The binder covers a surface of a bacterial MPN domain-containing protein where an exposed helix, rich in nonpolar side chains, lies beside aromatic loops and a short stretch of strand. The binder has 81 residues and presents its second and third helices to this surface. All structures and outcomes here are a model's predictions, plausible but untested by experiment.

Target sequence: MKSLPQRVTMDWDFWTIGNEPWKCILDHSVGDYPKEACGILLCPRARPWNITDAYPTRNATSEDAATRYLVDPLEFLQVQKWAEQRELDICGFYHSHPDFSAVPSEYDQEFAWEGYLYLIFSVKDGVFEESRAWRWDAVEERFKEVFSPTTI

Starting binder: MSRNIEEFKELVELVDEIKNSDEPISVEELLEALVLLMRLEPVLSRFTKDEEEREKVRREASRAFDALERLIREAKERERR

Modelled complex:
Amino acid sequence: MKSLPQRVTMDWDFWTIGNEPWKCILDHSVGDYPKEACGILLCPRARPWNITDAYPTRNATSEDAATRYLVDPLEFLQVQKWAEQRELDICGFYHSHPDFSAVPSEYDQEFAWEGYLYLIFSVKDGVFEESRAWRWDAVEERFKEVFSPTTI
Amino acid sequence: MSRNIEEFKELVELVDEIKNSDEPISVEELLEALVLLMRLEPVLSRFTKDEEEREKVRREASRAFDALERLIREAKERERR
Repeated sequence: MKSLPQRVTMDWDFWTIGNEPWKCILDHSVGDYPKEACGILLCPRARPWNITDAYPTRNATSEDAATRYLVDPLEFLQVQKWAEQRELDICGFYHSHPDFSAVPSEYDQEFAWEGYLYLIFSVKDGVFEESRAWRWDAVEERFKEVFSPTTI
Repeated sequence: MSRNIEEFKELVELVDEIKNSDEPISVEELLEALVLLMRLEPVLSRFTKDEEEREKVRREASRAFDALERLIREAKERERR
């Protein structure tokens, strides 16, 4: 009855997001169209996958030799230290797909890490279309979709 | 999971060794260590079932993040000048 391993595996199969972080990501994704927007997702340490904050980041894919990472490691480090003082963890990342579906690309797979949620916003012709969330399965080496029990 | 724990422990030890060494380490090598810590910490701090072990991972990772921030800053200054 008190087997924690079974409950832990079930917990990573769903996610939630608050209204404020959702609007932040939406405004960023639409506002940066046709460029990709990206950023960091934050959740309470005690409630992984319950997104309460979003931190927009620089679009690293257009800038320098560090483009092999979805987010600048130094920007990540800055956010991590800020989050620790608030009992928040970095639980994942978001990025937009201008004029493409909310499905991870082969490029996204090259930089995927286990233990994080990947939220993708599809923006077509400058208009939000859909969002979908994914996790990386390092054993099967593929993204698996994670569904929200809420309508949003 | 046990492989991730071993890698994490080795990484924390390596960061401690670098912190206590006078040998210069390149910014690129320090960034590689940072990225590895970013990859390993969440797996251990979220999916380890024992709460005390999760807290230990978080404390050790926090110290390693702090050390890497300082080391990277110092290495960047060294490589600029």

Every swap is in the binder, and the contact partners named are the target's. Each variant is compared with its parent, the best design so far.

## Variant 1

In p.Asn4Lys + p.Met38Val + p.Arg46Met + p.Phe65Glu, three interface residues change. Met38 rests on target Pro73, Phe76 and Trp113, Arg46 hydrogen-bonds to the backbone of Ile90 and Gly115, and Phe65 covers Leu77 and Gln80. Asn4 has no steady partner.

The modelled interface deteriorates sharply, and no reliable pose emerges. Disturbing three contact sites together is probably too much, so the starting design remains the parent.

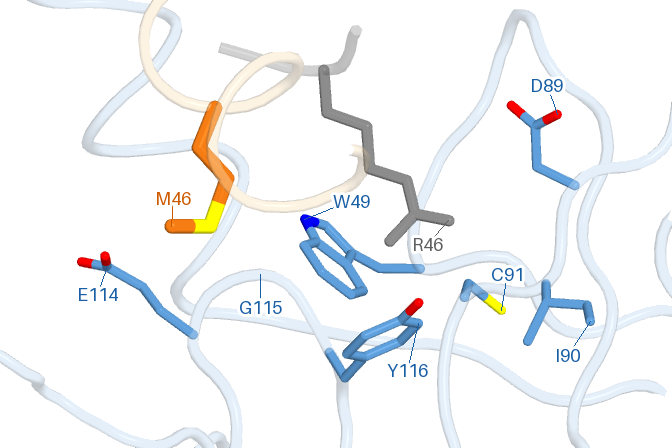
The p.Arg46Met swap laid onto the parent's pose near Ile90 and Gly115, with the old side chain gray, the new one orange and target residues blue. Dashes in these pictures mark polar contacts in a single prediction; the description keeps to bonds found in a majority of the models.

## Variant 2

Next, p.Pro42Ala + p.Arg46Phe replaces a proline lying against target Tyr116 and the backbone-binding arginine.

By the model, this variant is less likely to bind. The pose shifts, Phe46 settles against Trp12, Trp49 and Gly115, and binder Met38 loses Pro73 and its backbone hydrogen bond to Tyr116. Ala42 still reaches Tyr116, but removing the rigid proline may alter how the helix sits.

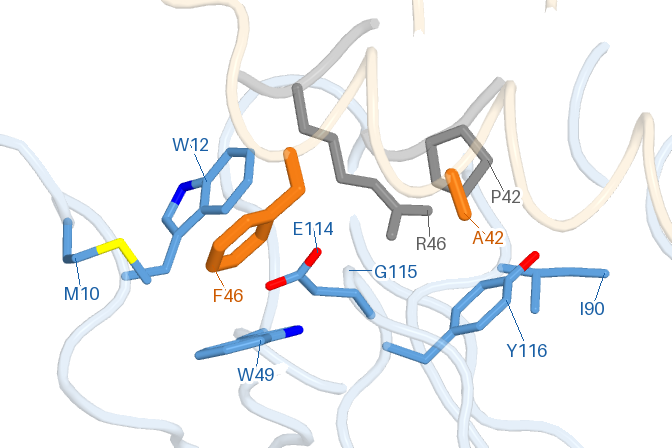
The p.Arg46Phe and p.Pro42Ala swaps near target Trp12, Trp49 and Tyr116.

## Variant 3

With p.Met38Phe + p.Arg39Lys + p.Lys56Arg, two residues touching target Trp113 change, along with one that has no partner.

The prediction is essentially unchanged, and the parent stays. Phe38 keeps Phe76 and the backbone bond while trading Pro73 and Trp113 for Leu77 and Gln80. Lys39 still meets Trp113. Position 38 seems able to house another large nonpolar group.

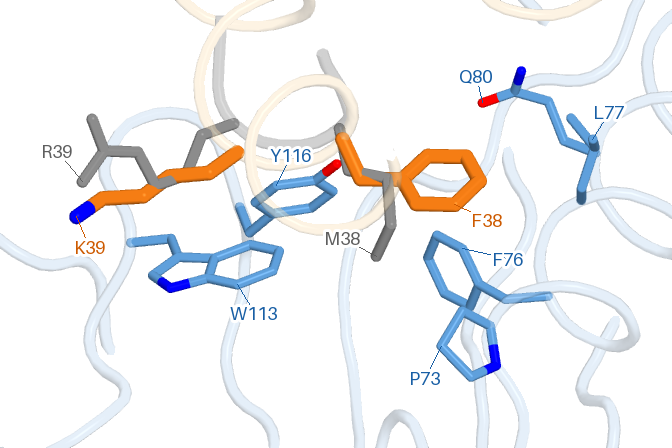
The p.Met38Phe and p.Arg39Lys swaps near target Phe76, Leu77 and Trp113.

## Variant 4

The swaps p.Met38Leu + p.Arg46Leu + p.Arg58Gln alter the methionine, the backbone-binding arginine and an arginine lying against the like-charged target Arg45.

Binding becomes far less likely in the model. In a shifted pose, Leu38 keeps the same nonpolar partners without the backbone bond, Leu46 touches Met10 and Gly115, and Gln58 disengages. Lost hydrogen bonds may outweigh any relief from charge repulsion.

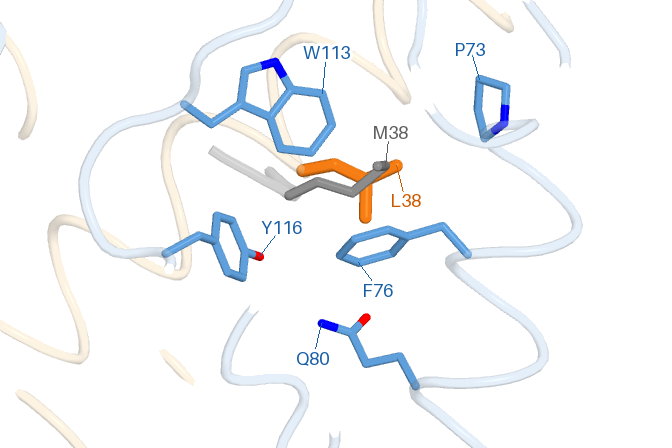
The p.Met38Leu swap near target Pro73, Phe76 and Trp113.

## Variant 5

Here p.Arg46Phe + p.Lys76Arg pairs a change at the backbone-binding position with one that only grazes target Leu74.

The modelled interface holds level, leaving the parent in place. Phe46 lies against Pro48, Asp89 and Cys91, and ring packing apparently offsets the lost hydrogen bonds. This hints that variant 2 suffers from its proline swap.

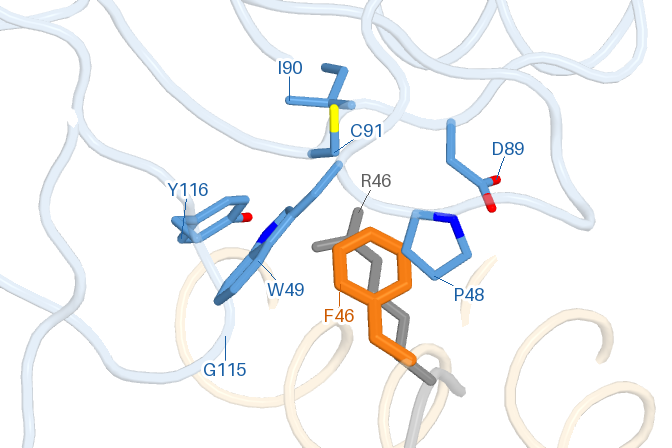
The p.Arg46Phe swap near target Pro48, Asp89 and Cys91.

## Variant 6

In p.Asn4Lys + p.Arg39Lys + p.Arg81Gln, only Arg39 has a steady contact, with target Trp113.

The modelled interface improves, and this variant becomes the parent. Lys39 retains Trp113, while Lys4 forms a salt bridge with Glu114. That charge pair is a plausible contributor, though no swap is isolated.

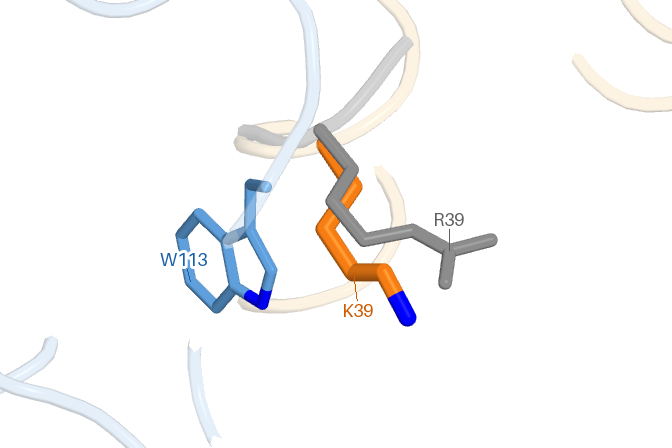
The p.Arg39Lys swap beside target Trp113.

## Variant 7

The set p.Lys49Gln + p.Arg58Asn + p.Phe65His changes a free loop residue, the arginine near target Arg45, and the ring covering Phe76, Leu77 and Gln80.

A steep decline in the modelled interface follows. His65 loses Phe76, Asn58 touches nothing, and the binder's Lys4 salt bridge disappears. A smaller, more polar ring probably suits this greasy patch poorly.

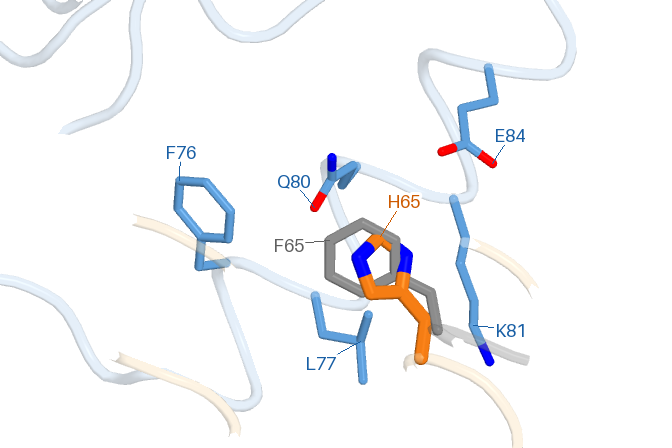
The p.Phe65His swap near target Phe76, Leu77 and Gln80.

## Variant 8

Four nonpolar residues change in p.Leu31Asp + p.Leu34Phe + p.Val35Gln + p.Phe47Leu. The first three collectively cover target Tyr69, Pro73, Leu74, Leu77 and Trp113, while Phe47 touches Met10 and Gly115.

The model finds binding less likely. Asp31 leaves Leu74 to hydrogen-bond with Tyr69, Gln35 loses Pro73, Phe34 adds Phe76, and Leu47 meets Met10 and Trp12. Polar groups along this nonpolar ridge may cost more than the new contacts return.

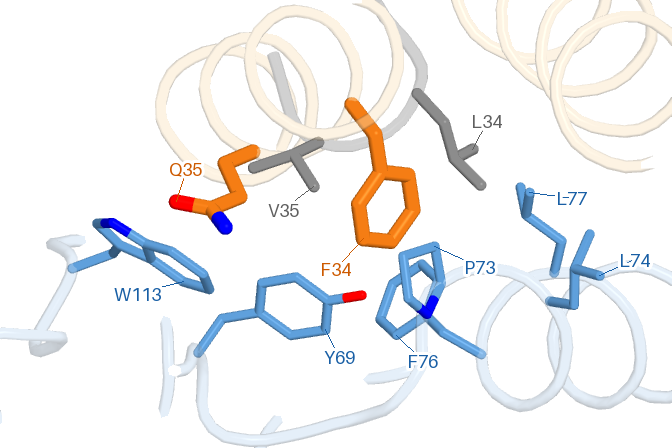
The p.Leu34Phe and p.Val35Gln swaps near target Tyr69, Pro73 and Phe76.

## Variant 9

With p.Leu14Glu + p.Glu69Asp, a leucine outside the interface becomes acidic, and a glutamate touching target Leu77 and salt-bridging Lys81 is shortened.

This variant is more likely to bind, by the model, and takes over as parent. Asp69 keeps the same partners and Glu14 has none, so the contacts do not explain the gain.

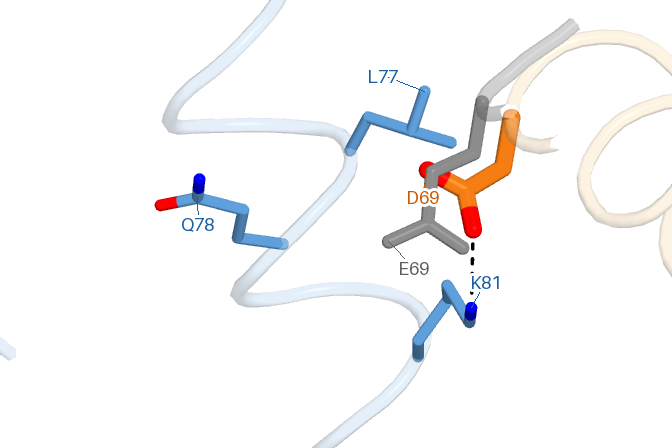
The p.Glu69Asp swap near target Leu77 and Lys81.

## Variant 10

The swaps p.Arg58Asn + p.Ser62Arg + p.Asp69Glu + p.Ile72Thr run along the third helix, at residues touching target Arg45, Glu84, Lys81 and Leu74 respectively.

The modelled interface weakens. Arg62 pairs with Glu84 but approaches the positive Arg45, Asn58 disengages, and binder Phe65 loses Phe76. Glu69 and Thr72 keep their partners, though threonine offers leucine less nonpolar surface. Several small costs may add up.

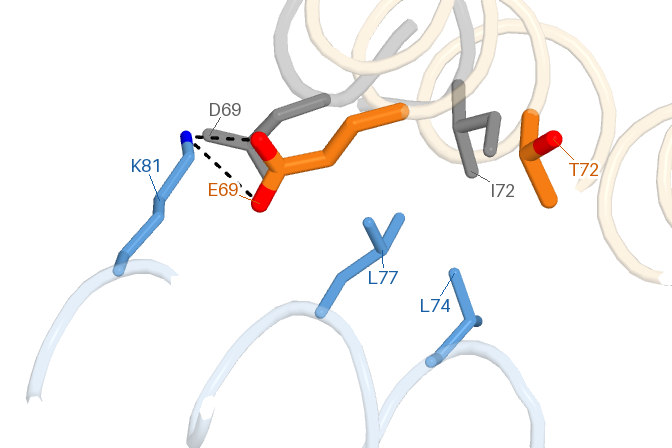
The p.Asp69Glu and p.Ile72Thr swaps near target Leu74, Leu77 and Lys81.

## Variant 11

In p.Arg46His + p.Ser62Asp + p.Phe65Leu + p.Asp66Asn, the backbone-binding arginine and the ring over target Leu77 change, as do two residues near Glu84: a hydrogen-bonding serine and a like-charged aspartate.

Predicted binding falls off badly. The pose moves, His46 touches only Trp49, Leu65 loses Phe76, and Asn66 has no partner. Asp62 pairs with Arg45 but crowds Glu84 with negative charge. Thinner packing at two sites probably contributes.

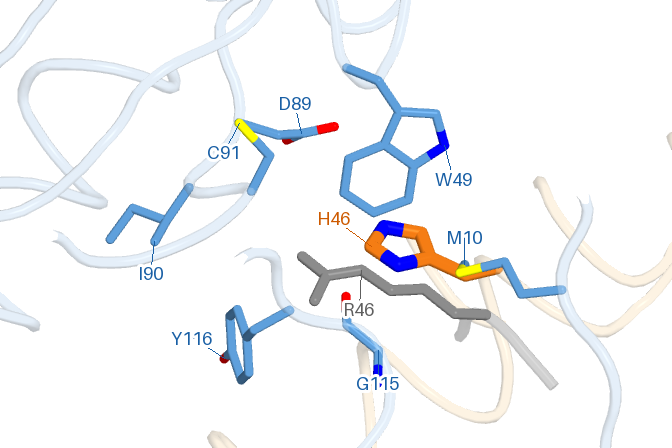
The p.Arg46His swap near target Trp49, Ile90 and Gly115.

## Variant 12

Next, p.Asp50Glu + p.Ser62Pro + p.Asp66Gly changes a free loop residue and the same two neighbors of target Glu84.

The model sees little difference, and the parent is kept. Pro62 rests against Glu84 without a hydrogen bond, and Gly66 makes no contact. The serine's bond thus looks dispensable, although removing the nearby negative charge could mask a cost.

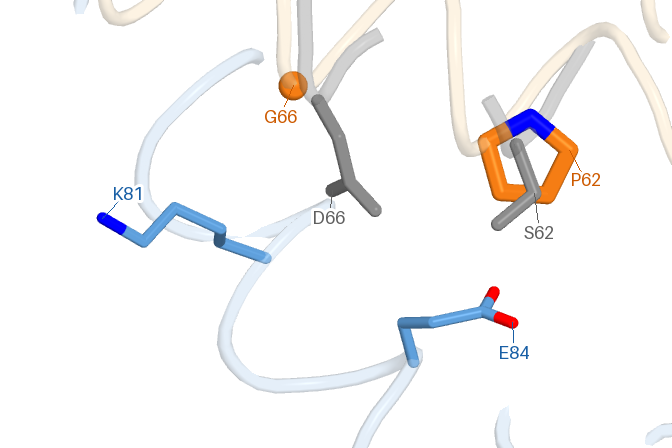
The p.Ser62Pro and p.Asp66Gly swaps near target Lys81 and Glu84.

## Variant 13

The set p.Val43Arg + p.Arg46Glu + p.Phe47Ile replaces a valine against target Glu114, the backbone-binding arginine, and a ring against Trp12 and Gly115.

The modelled interface deteriorates. Arg43 forms a salt bridge with Glu114 and Glu46 one with Arg135, but Glu46 also nears Asp11, and Ile47 loses contact. The new charge pairs apparently cannot replace the backbone bonds and aromatic packing.

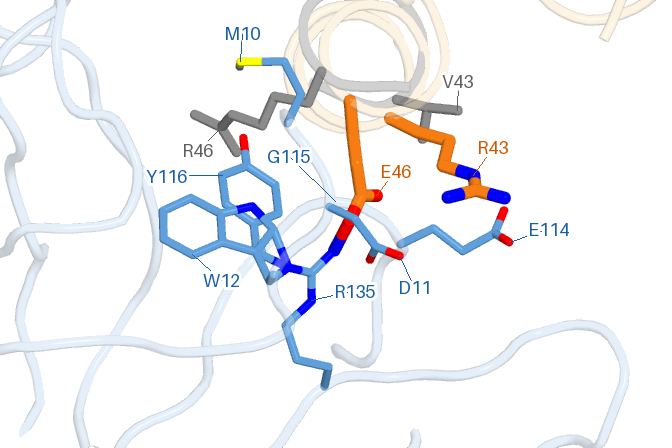
The p.Arg46Glu and p.Val43Arg swaps near target Asp11, Glu114 and Arg135.

## Variant 14

All three positions in p.Val35Leu + p.Met38Arg + p.Lys39Arg touch target Trp113, and the first two also touch Pro73.

By the model, binding is much less likely. Arg39 stays on Trp113, but Leu35 and Arg38 both lose Pro73. Arg38 adds hydrogen bonds to Gln80 and Tyr116, which may not repay placing a charge among aromatic rings.

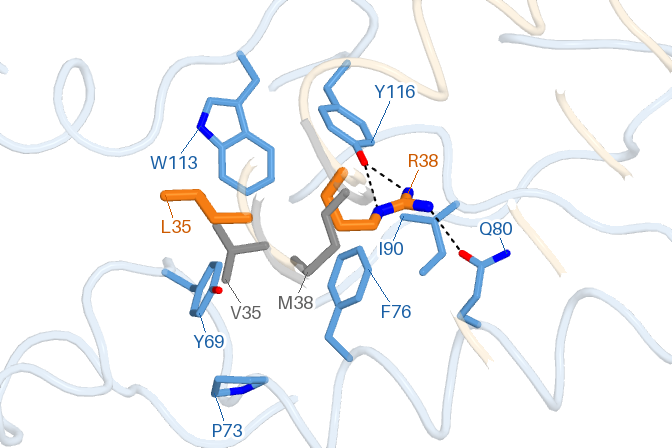
The p.Met38Arg and p.Val35Leu swaps near target Pro73, Phe76 and Trp113.

## Variant 15

In p.Leu34Met + p.Lys49Tyr + p.Arg54Ala + p.Ser62Thr, Leu34 covers target Pro73 and Leu77, Ser62 bonds to Glu84, and the others have no partners.

The modelled interface worsens greatly. Met34 keeps both contacts, Tyr49 and Thr62 only brush the target, and binder Phe65 loses Phe76. These modest changes do not explain so large a drop.

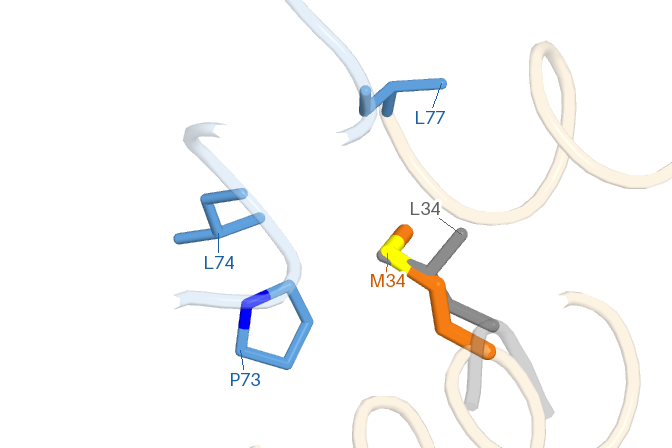
The p.Leu34Met swap near target Pro73 and Leu77.

## Variant 16

The pair p.Met38Arg + p.Arg54Gln changes the methionine on target Pro73, Phe76 and Trp113, plus an arginine without contacts.

The model rates binding as far less likely. Arg38 again bonds to Gln80 and Tyr116 and loses Pro73. Since position 54 touches nothing either way, a partly buried charge at 38 is the likeliest cause, consistent with variant 14.

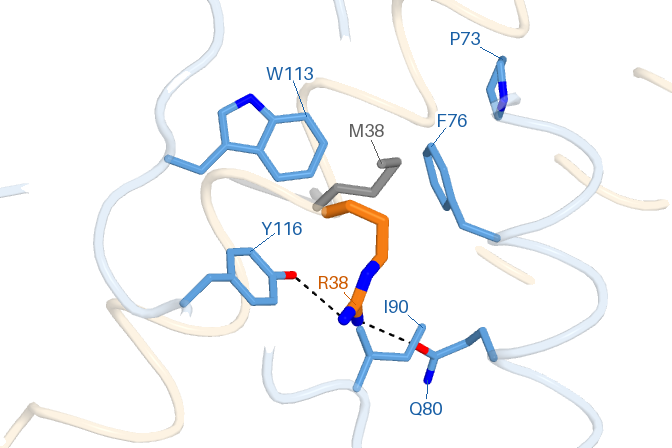
The p.Met38Arg swap near target Phe76, Gln80 and Tyr116.

## Variant 17

With p.Asp69Tyr + p.Ile72Met, the acid paired with target Lys81 and the isoleucine on Leu74 change.

The prediction barely moves, so the parent stays. Tyr69 lies across Leu74 and Leu77 and hydrogen-bonds to Gln78, while Met72 keeps Leu74. Binder Asp66 takes over the Lys81 salt bridge, perhaps compensating.

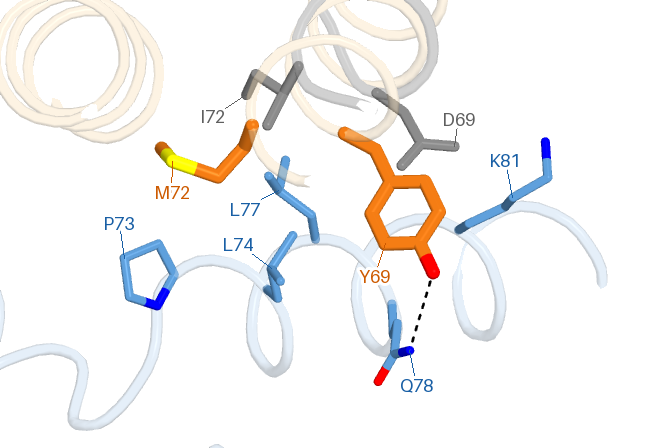
The p.Asp69Tyr and p.Ile72Met swaps near target Leu74, Gln78 and Lys81.

## Variant 18

In p.Glu41Arg + p.Ser45Val + p.Arg46Phe + p.Asp69Glu, the first two positions have no steady partners. Arg46 bonds to the target backbone, and Asp69 pairs with Lys81.

The modelled interface improves, and these swaps are kept. Arg41 touches Gln80 and forms a salt bridge with Asp89, which Val45 grazes. Phe46 nestles among Cys43, Pro48, Trp49, Asp89, Ile90 and Cys91, and Glu69 retains Lys81. Because Phe46 brings no gain in variant 5, the new charge pair and fuller packing may act together.

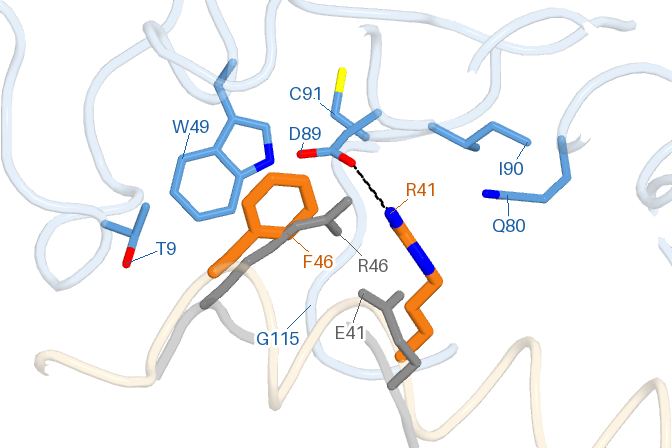
The p.Arg46Phe and p.Glu41Arg swaps near target Trp49, Asp89 and Cys91.

## What the target wants

Variant 18 is the best design overall, with a confidently modelled interface and predicted binding far above the start. It carries the swaps of variants 6, 9 and 18, with position 69 back to glutamate.

Final binder: MSRKIEEFKELVEEVDEIKNSDEPISVEELLEALVLLMKLRPVLVFFTKDEEEREKVRREASRAFDALERLIREAKERERQ

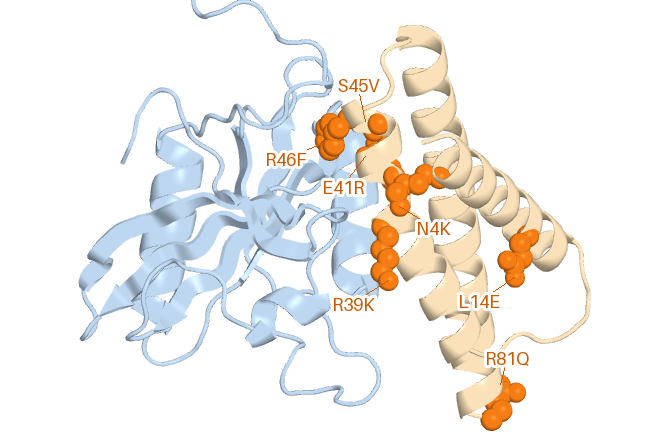
The final complex, with the target pale blue, the binder pale orange and side chains that differ from the start as orange spheres.

The predictions favor a nonpolar core: binder Leu31, Leu34, Val35, Met38 and Phe65 over target Pro73, Leu74, Phe76, Leu77 and Trp113. Position 38 suits methionine or possibly phenylalanine. Further along, they favor Pro42 against Tyr116, Phe47 against Trp12, and at 46 either a backbone-binding arginine or a phenylalanine filling the site by Trp49 and Cys91.

Around the rim, the favored design places Arg41 opposite target Asp89 and an acid at 69 opposite Lys81, though tyrosine is tolerated there.

The predictions argue most clearly against arginine at 38. With less certainty, because the swaps come in groups, they disfavor polar residues at 31, 35 and 65, smaller or acidic ones at 46, and giving up core packing for extra salt bridges.